The target was HicA, the toxin of a toxin-antitoxin system from Actinomycetes.

Target sequence: MDKDLRKVLEEAERQGFSVKRTRKGHYQVRNAENVVVAVFSGTASDHRSLRNGIAQLKRAGFIWR

Starting minibinder sequence: SNSFDFDAVEAMTSAALEGVRRHREILESEEVRDRIQEAADEAIETVAKLDAKYGGSESRYGRMLRIGTEILNLVDEAEAEAAQ

This is the structural model for those sequences.
């Protein structure tokens, strides 16, 4: 897992989100109501993809610095 | 119209969920579960992109995410049953 992606997912878990890795290597992030609110690629070769996933999480109440 | 039709997309995704609910036996196949899981993941990502591009109501966005999640929950339940 990319270091930047790992940091984002670990912080999401700290904030009460849950993370599941799929068999195809995507990461599903669920809120406290068990709704999938963001999906990340398991390979972070494109930082734009990571930024898009962070924006999806922020829409769901994620705080990111 | 030239605008993106969110109502049509919501209707299609709701119909997909209903189809899976009525025909849960299709989830006995690992290949089918994998295809449905990948499609649902892509749909959730696509809903977010379309909402950002064309604009939609918060309630519609939320409903589409819940539909996608319910499909994934059905896949998860079938995976758990297959592992027993």
């Amino acid at each position: 897992m990319d270091k930047d992606l790992r940091k984002v997912l670990e912080e999401a878990e700290r904030q009460g989100f849950s993370v599941k890795r799929t068999r195809k290597g995507h990461y599903q992030v669920r809120n406290a109501e068990n709704v999938v609110v963001a999906v990340f690629s398991g390979t972070a070769s494109d930082h734009r993809s990571l930024r898009n996933g962070i924006a999806q999480l922020k829409r769901a109440g994620f705080i990111w610095r | 119209s030239n605008s993106f039709d969110f109502d049509a997309v919501e209707a299609m995704t709701s119909a997909a969920l209903e189809g899976v609910r009525r025909h849960r036996e299709i989830l006995e196949s690992e290949e089918v579960r994998d295809r449905i899981q990948e499609a649902a993941d892509e749909a959730i990502e696509t809903v977010a992109k379309l909402d950002a591009k064309y604009g939609g109501s918060e309630s519609r966005y939320g409903r589409m995410l819940r539909i996608g999640t319910e499909i994934l929950n059905l896949v998860d339940e079938a995976e758990a049953e297959a592992a027993q």

All structures and binding outcomes here were computed, not measured.

The first step changed the binder's aspartate 34 to glutamine and aspartate 41 to asparagine. Asp34 had formed a salt bridge with target Arg23, while Asp41 had hydrogen-bonded to target Gln28 and rested against it and Val39. It seemed that the pair left predicted affinity far lower than in the starting design, which remained the current lead. The variant could not be placed reliably on the target. Both changes replaced a carboxylate with a neutral amide, so lost negative charge was a plausible cause, although neither could be blamed individually.

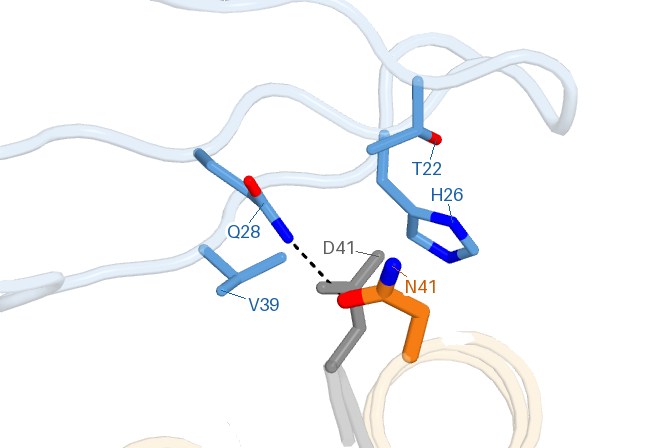
Aspartate 41 to asparagine, with the old side chain in gray, the new one in orange, and target Thr22, His26, Gln28 and Val39 in blue. The close-ups each come from a single predicted structure, whose polar contacts are dashed; only those that persist from model to model count as bonds in the text.

Step 2 changed glutamate 30 to leucine in the binder's third helix, where the glutamate had lain along target Arg23 and formed a salt bridge with it. Carrying the leucine, the design was predicted to be a far weaker binder than the current lead. No dependable bound structure emerged. Leucine could offer an arginine nonpolar surface but no opposite charge, which suggested that the acid mattered here.

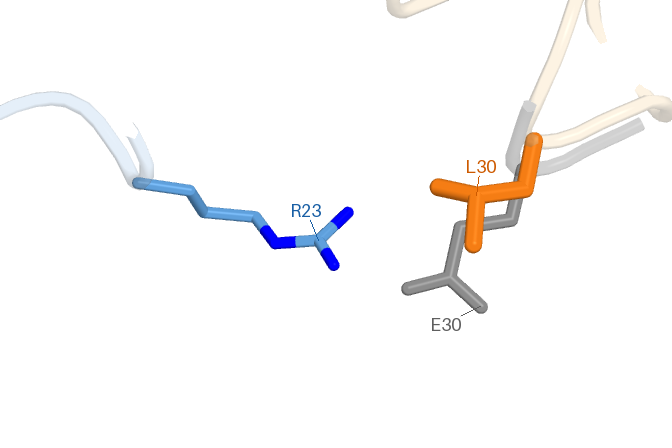
Glutamate 30 to leucine beside target Arg23, with the variant laid onto the earlier design's pose.

Step 3 changed threonine 69 to leucine in the binder's fourth helix. Thr69 had touched target Val35 and hydrogen-bonded to the backbone of target Val36. According to the structural model, the change greatly decreased binding. The binder's position became uncertain, leaving no new contacts to read. Leucine had no hydroxyl for the hydrogen bond and was probably too bulky to sit so near the target's main chain.

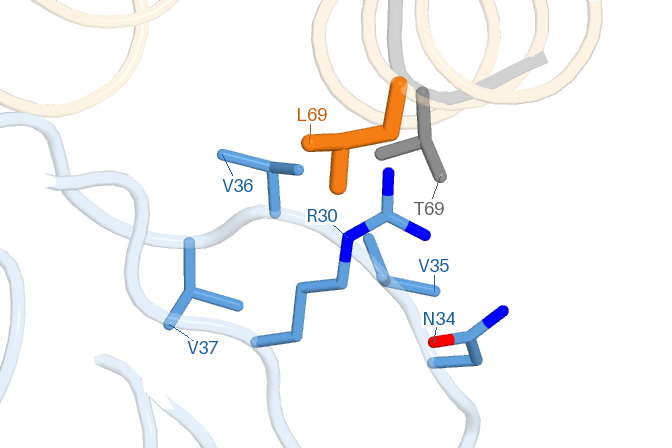
Threonine 69 to leucine, overlaid on the earlier pose, with target Arg30, Asn34, Val35, Val36 and Val37.

Step 4 changed leucine 65 to methionine and arginine 66 to phenylalanine, also in the fourth helix. Leu65 had leaned on target Val37, and Arg66 had paired with target Glu33 while touching target Val35. With both introduced, predicted affinity held roughly steady, and the current lead was kept. Met65 now met target Val36, and Phe66 stayed against Val35 without the salt bridge. Among other adjustments, binder Glu42 gained a salt bridge to target Lys24, and binder Glu30 lost its own to target Arg23. Nonpolar side chains may have suited this row of valines, or gains and losses may have cancelled.

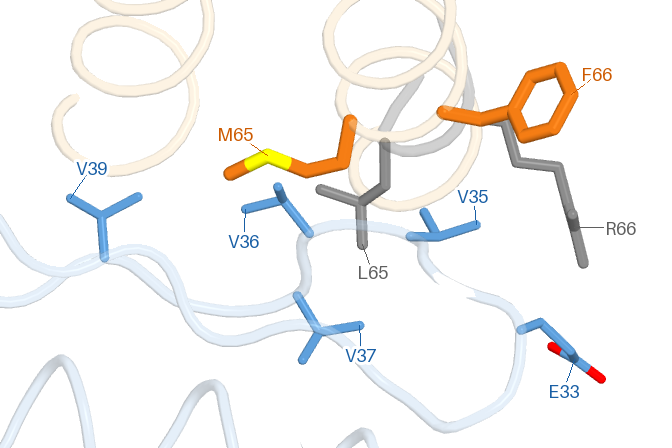
Leucine 65 to methionine and arginine 66 to phenylalanine, with target Glu33, Val35, Val36, Val37 and Val39.

Step 5 changed glutamine 37 to tyrosine and aspartate 41 to leucine in the third helix. Gln37 had touched target Thr22, and Asp41 had contacted target Gln28 and Val39. The two changes appeared to leave computed affinity lower than the current lead's. Tyr37 lay against target Thr22 and His26 and took over the hydrogen bond to Gln28, while Leu41 kept only the Val39 contact. The tyrosine's added contacts may not have made up for the missing aspartate, but the two effects were not separated.

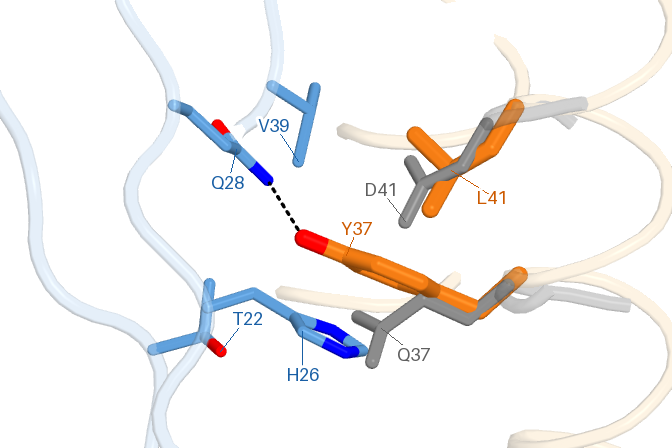
Glutamine 37 to tyrosine and aspartate 41 to leucine, with target Thr22, His26, Gln28 and Val39 and the old binder laid onto the new pose.

Step 6 changed the binder's glutamate 30 to arginine, reversing the charge of a salt-bridge partner of target Arg23. With the arginine, the design was expected to bind more weakly than the current lead. The new side chain found no lasting partner on the target. As with leucine, loss of the acid was the likely reason, though the contacts did not explain why arginine cost less than leucine had.

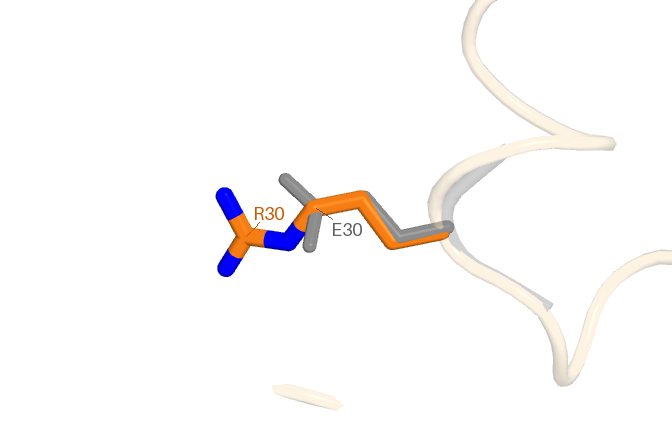
Glutamate 30 to arginine, with the old binder laid onto the new pose and no target residue near enough to draw.

Step 7 changed leucine 72 to phenylalanine in the fourth helix, where the leucine had rested on target Val36. In the structural model, this sharply decreased binding relative to the current lead. Phe72 lay against target Gln28 instead, and the binder moved on the target. Binder Asp41 traded its hydrogen bond with Gln28 for one with target His26, and binder Ile44 came away from Val36. The rigid ring was probably too large for the space and disturbed its neighbors.

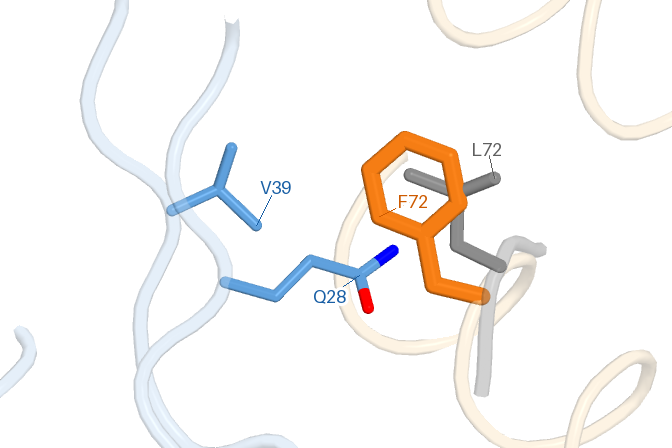
Leucine 72 to phenylalanine near target Gln28 and Val39, with the old binder laid onto the new pose.

Step 8 changed isoleucine 44 to valine in the third helix. Ile44 had spanned target Val36 and Val39. Once valine was introduced, predicted affinity fell far below that of the current lead. Val44 reached only Val36, and the binder settled differently, losing the salt bridge from its Glu30 to target Arg23. So large a cost for one carbon suggested that a close fit against both valines helped to seat the helix.

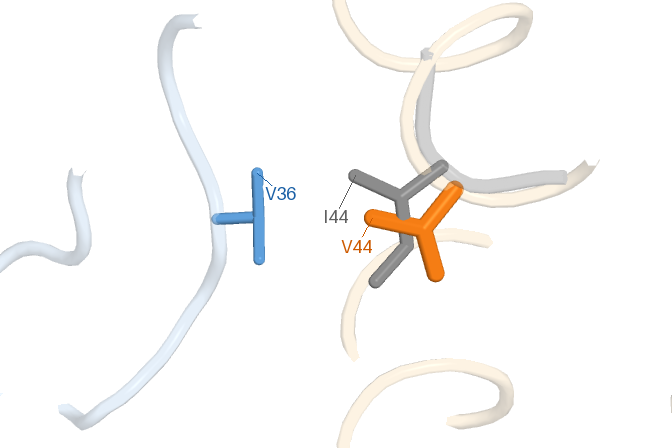
Isoleucine 44 to valine beside target Val36, with the old binder laid onto the new pose.

Step 9 changed aspartate 51 to alanine, further along the third helix, where the aspartate had formed a salt bridge with target Arg59. The change seemed to leave predicted affinity higher, and the variant became the current lead. Ala51 only grazed Arg59, so the contacts did not explain the gain. Possibly the salt bridge had not repaid the cost of stripping water from its charges, or alanine's preference for helices steadied the binder.

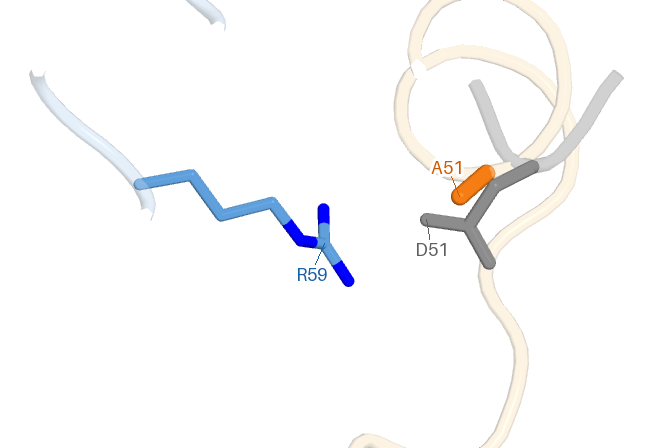
Aspartate 51 to alanine, with target Arg59.

Step 10, made on the Ala51 design, changed aspartate 76 to alanine. From the fourth helix, Asp76 had formed salt bridges with target Lys20 and Arg30. Carrying this alanine, the binder was predicted to be far weaker than the current lead. It had no trustworthy placement on the target. Unlike Asp51, this acid had joined basic residues on separate stretches of target strand, and it probably served as an anchor.

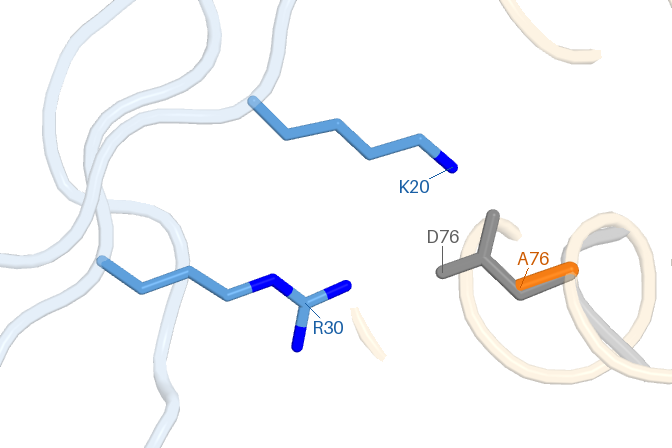
Aspartate 76 to alanine, overlaid on the earlier pose, with target Lys20 and Arg30.

Step 11 repeated isoleucine 44 to valine, now alongside Ala51. In the current lead, Ile44 still touched target Val36 and Val39. According to the model, the change again decreased binding by a wide margin. Val44 held only Val36, and binder Glu30 parted from target Arg23. New contacts from binder Glu38 to target Lys24 and from binder Ala52 to target Ala55 and Gln56 did not compensate, strengthening the inference that valine was too short.

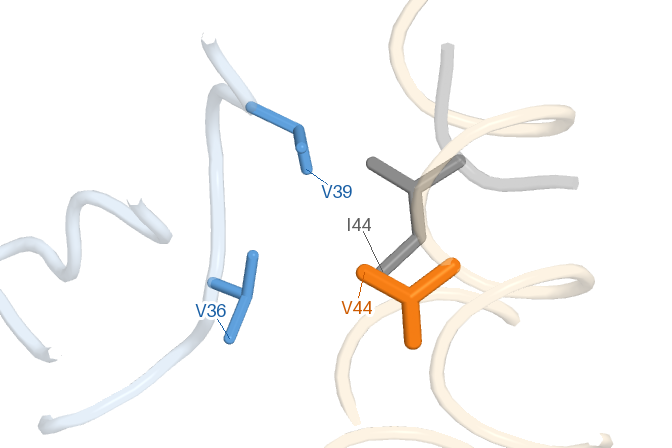
Isoleucine 44 to valine, with target Val36 and Val39.

Step 12 changed glutamate 45 to valine in the third helix, where the glutamate had lain against target Val39. With valine in place, computed affinity rose, and this design became the current lead. Val45 only brushed target Val39 and Gln56. Elsewhere, binder Glu79 gained a salt bridge with target Lys20, and binder Arg33 no longer sat near the like charge of target Arg23. The benefit may have come from those adjustments or from removing a charge beside a nonpolar patch.

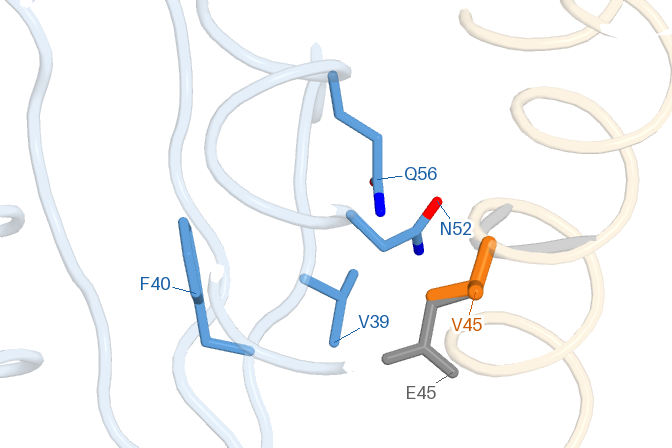
Glutamate 45 to valine, with target Val39, Phe40, Asn52 and Gln56.

Step 13 changed threonine 69 to serine in the design carrying Val45 and Ala51. Thr69 had touched target Val35 and hydrogen-bonded to the target backbone at Val36. It appeared that serine left modelled affinity lower. Ser69 preserved both contacts, although binder Asp41 lost a hydrogen bond to target His26. Threonine's methyl group may have improved the fit or oriented the hydroxyl. Serine's smaller penalty compared with leucine was consistent with the hydroxyl mattering too.

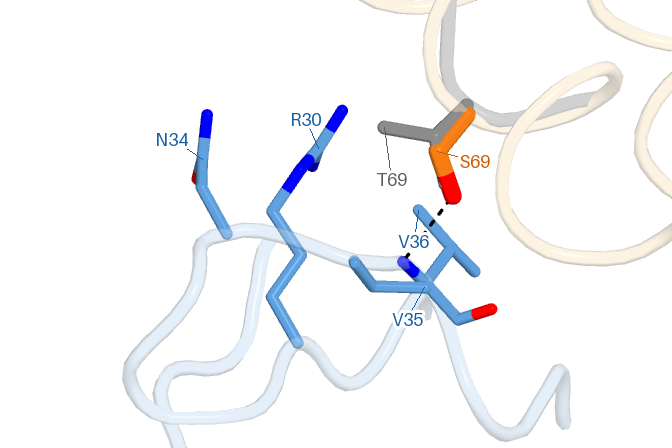
Threonine 69 to serine, with target Arg30, Asn34, Val35 and Val36.

Step 14 changed glutamate 79 to lysine in the fourth helix, where Glu79 had paired with target Lys20. Bearing the lysine, the design was expected to be a much weaker binder than the current lead. Lys79 made no persistent contact, and the binder repositioned, separating its Glu30 from target Arg23 and its Asp34 from target Lys24. Repulsion from Lys20 was a likely cause, with effects reaching across the interface.

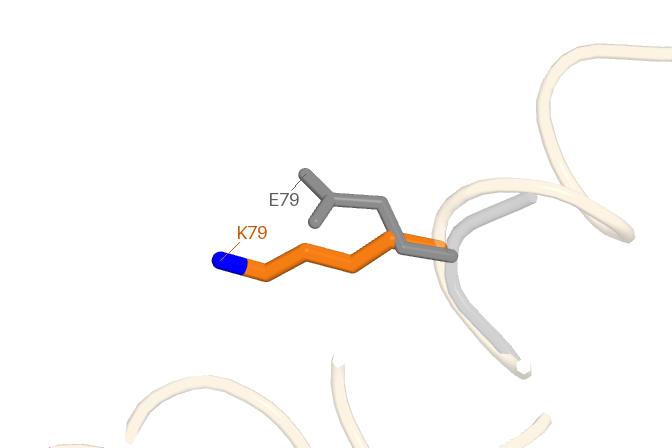
Glutamate 79 to lysine, with the old binder laid onto the new pose and no target residue within drawing range.

Step 15 changed tyrosine 61 to asparagine early in the fourth helix. Tyr61 had rested against target Arg59. The structural model indicated that this decreased binding relative to the current lead. Asn61 did not consistently reach the target, and the hydrogen bond from binder Asp41 to target His26 disappeared. The aromatic ring had probably given the arginine a broad surface that a short amide could not supply.

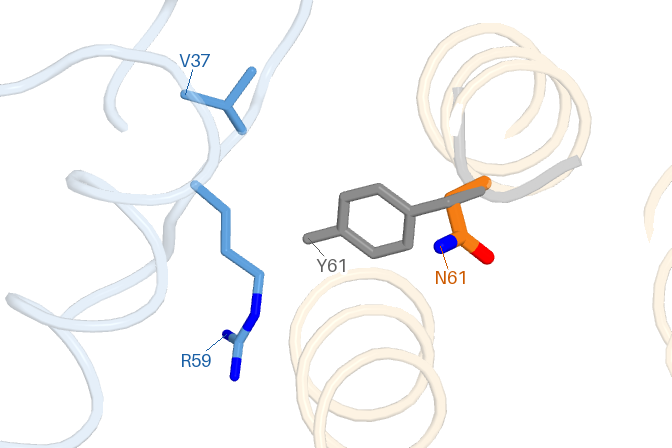
Tyrosine 61 to asparagine, with target Val37 and Arg59.

Step 16 changed isoleucine 44 to methionine, at the binder position facing target Val36 and Val39. With methionine introduced, predicted affinity fell steeply from that of the current lead. Met44 touched only Val39, and the salt bridge between binder Glu79 and target Lys20 was lost. Valine and methionine had each kept a different half of isoleucine's contacts, suggesting that the site needed both its reach and its branched shape.

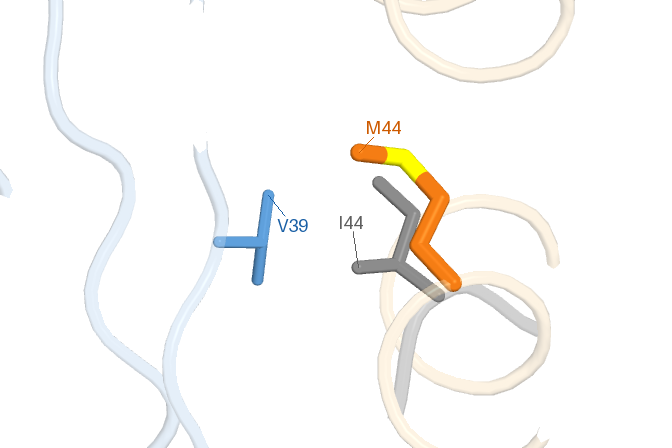
Isoleucine 44 to methionine beside target Val39, with the old binder laid onto the new pose.

Step 17 changed the binder's aspartate 41 to tyrosine and valine 45 to histidine. Asp41 had hydrogen-bonded to target His26 and Gln28 and touched Val39, while Val45 had lightly met target Val39 and Gln56. The pair seemed to leave computed affinity far below the current lead's. Tyr41 touched the same residues as the aspartate but hydrogen-bonded only to Gln28, and His45 hydrogen-bonded to Gln56. Binder Gln37, Ile44 and Glu79 lost their respective contacts with target Thr22, Val39 and Lys20. Crowding by either ring, or the missing charge, could have been responsible.

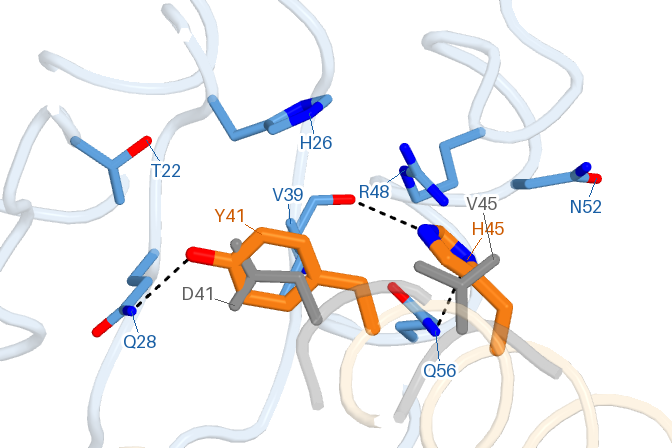
Aspartate 41 to tyrosine and valine 45 to histidine, with target residues including His26, Gln28, Val39 and Gln56.

Step 18 changed threonine 13 to leucine in the binder's first helix and glycine 56 to alanine in the loop between its third and fourth helices. Neither old residue had been in regular contact with the target. According to the structural model, the changes increased binding, and both passed into the current lead. Leu13 stayed out of the interface, while the backbone of Ala56 hydrogen-bonded to target Arg59. Alanine may have stiffened the loop in a useful shape, and leucine may have stabilized the fold, but neither was tested alone.

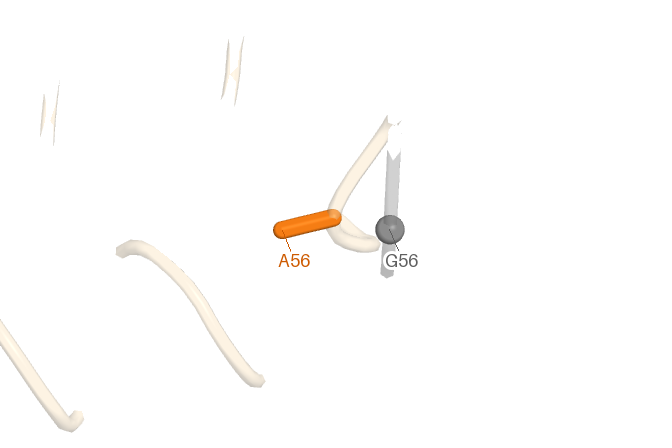
Glycine 56 to alanine, with no target residue close enough to be drawn.

Step 19 changed the binder's leucine 72 to asparagine. In the current lead, Leu72 had lain against target Gln28 and Val36. After asparagine was introduced, predicted affinity fell. Asn72 hydrogen-bonded to Gln28 but no longer touched Val36. Phenylalanine had also given up that valine, so a nonpolar side chain shaped to fit it was probably worth more than an added contact with Gln28.

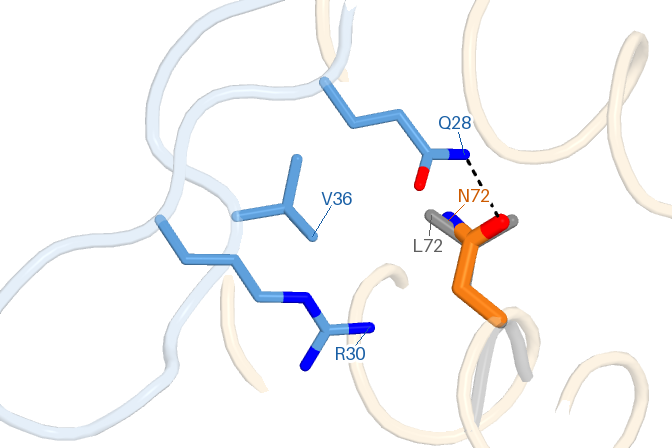
Leucine 72 to asparagine, with target Gln28, Arg30 and Val36.

The best design overall came from step 18 and was predicted to bind far better than the start, with a confidently modelled interface. It carried threonine 13 to leucine, glutamate 45 to valine, aspartate 51 to alanine and glycine 56 to alanine.

Final sequence: SNSFDFDAVEAMLSAALEGVRRHREILESEEVRDRIQEAADEAIVTVAKLAAKYGASESRYGRMLRIGTEILNLVDEAEAEAAQ

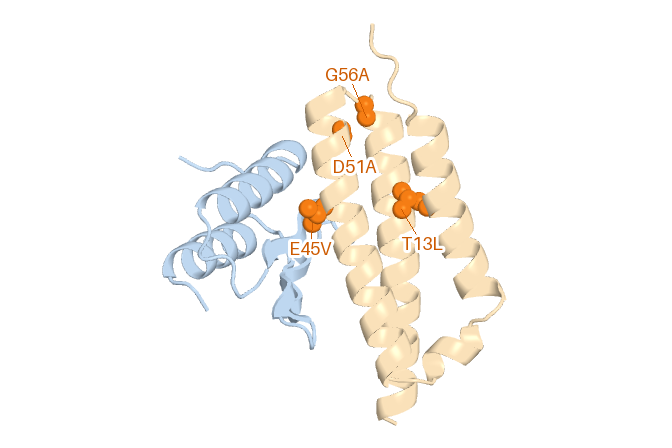
The whole final complex, with the target in pale blue, the binder in pale orange and side chains that differ from the start as orange spheres.

The predictions favored a closely fitted nonpolar center on the binder's third and fourth helices: isoleucine at 44 across target Val36 and Val39, leucine at 72 against target Gln28 and Val36, and threonine at 69 bonded to the target's backbone. Around it they favored acids facing basic residues, with binder Glu30 at target Arg23, Asp76 at target Lys20 and Arg30, and Glu79 at target Lys20. Binder Asp34 and Asp41 also looked worth keeping, although they were only changed in pairs. Near target Arg59, the preference was for an aromatic ring at binder position 61 and alanine over aspartate at 51, and beside target Val39 it was for valine over glutamate at 45. Binder Leu13 and Ala56 helped as a pair, and positions 65 and 66 tolerated the nonpolar pair tried. The predictions went against removing or reversing the anchoring charges, resizing the central side chains, and trading a well-fitted nonpolar contact for a hydrogen bond.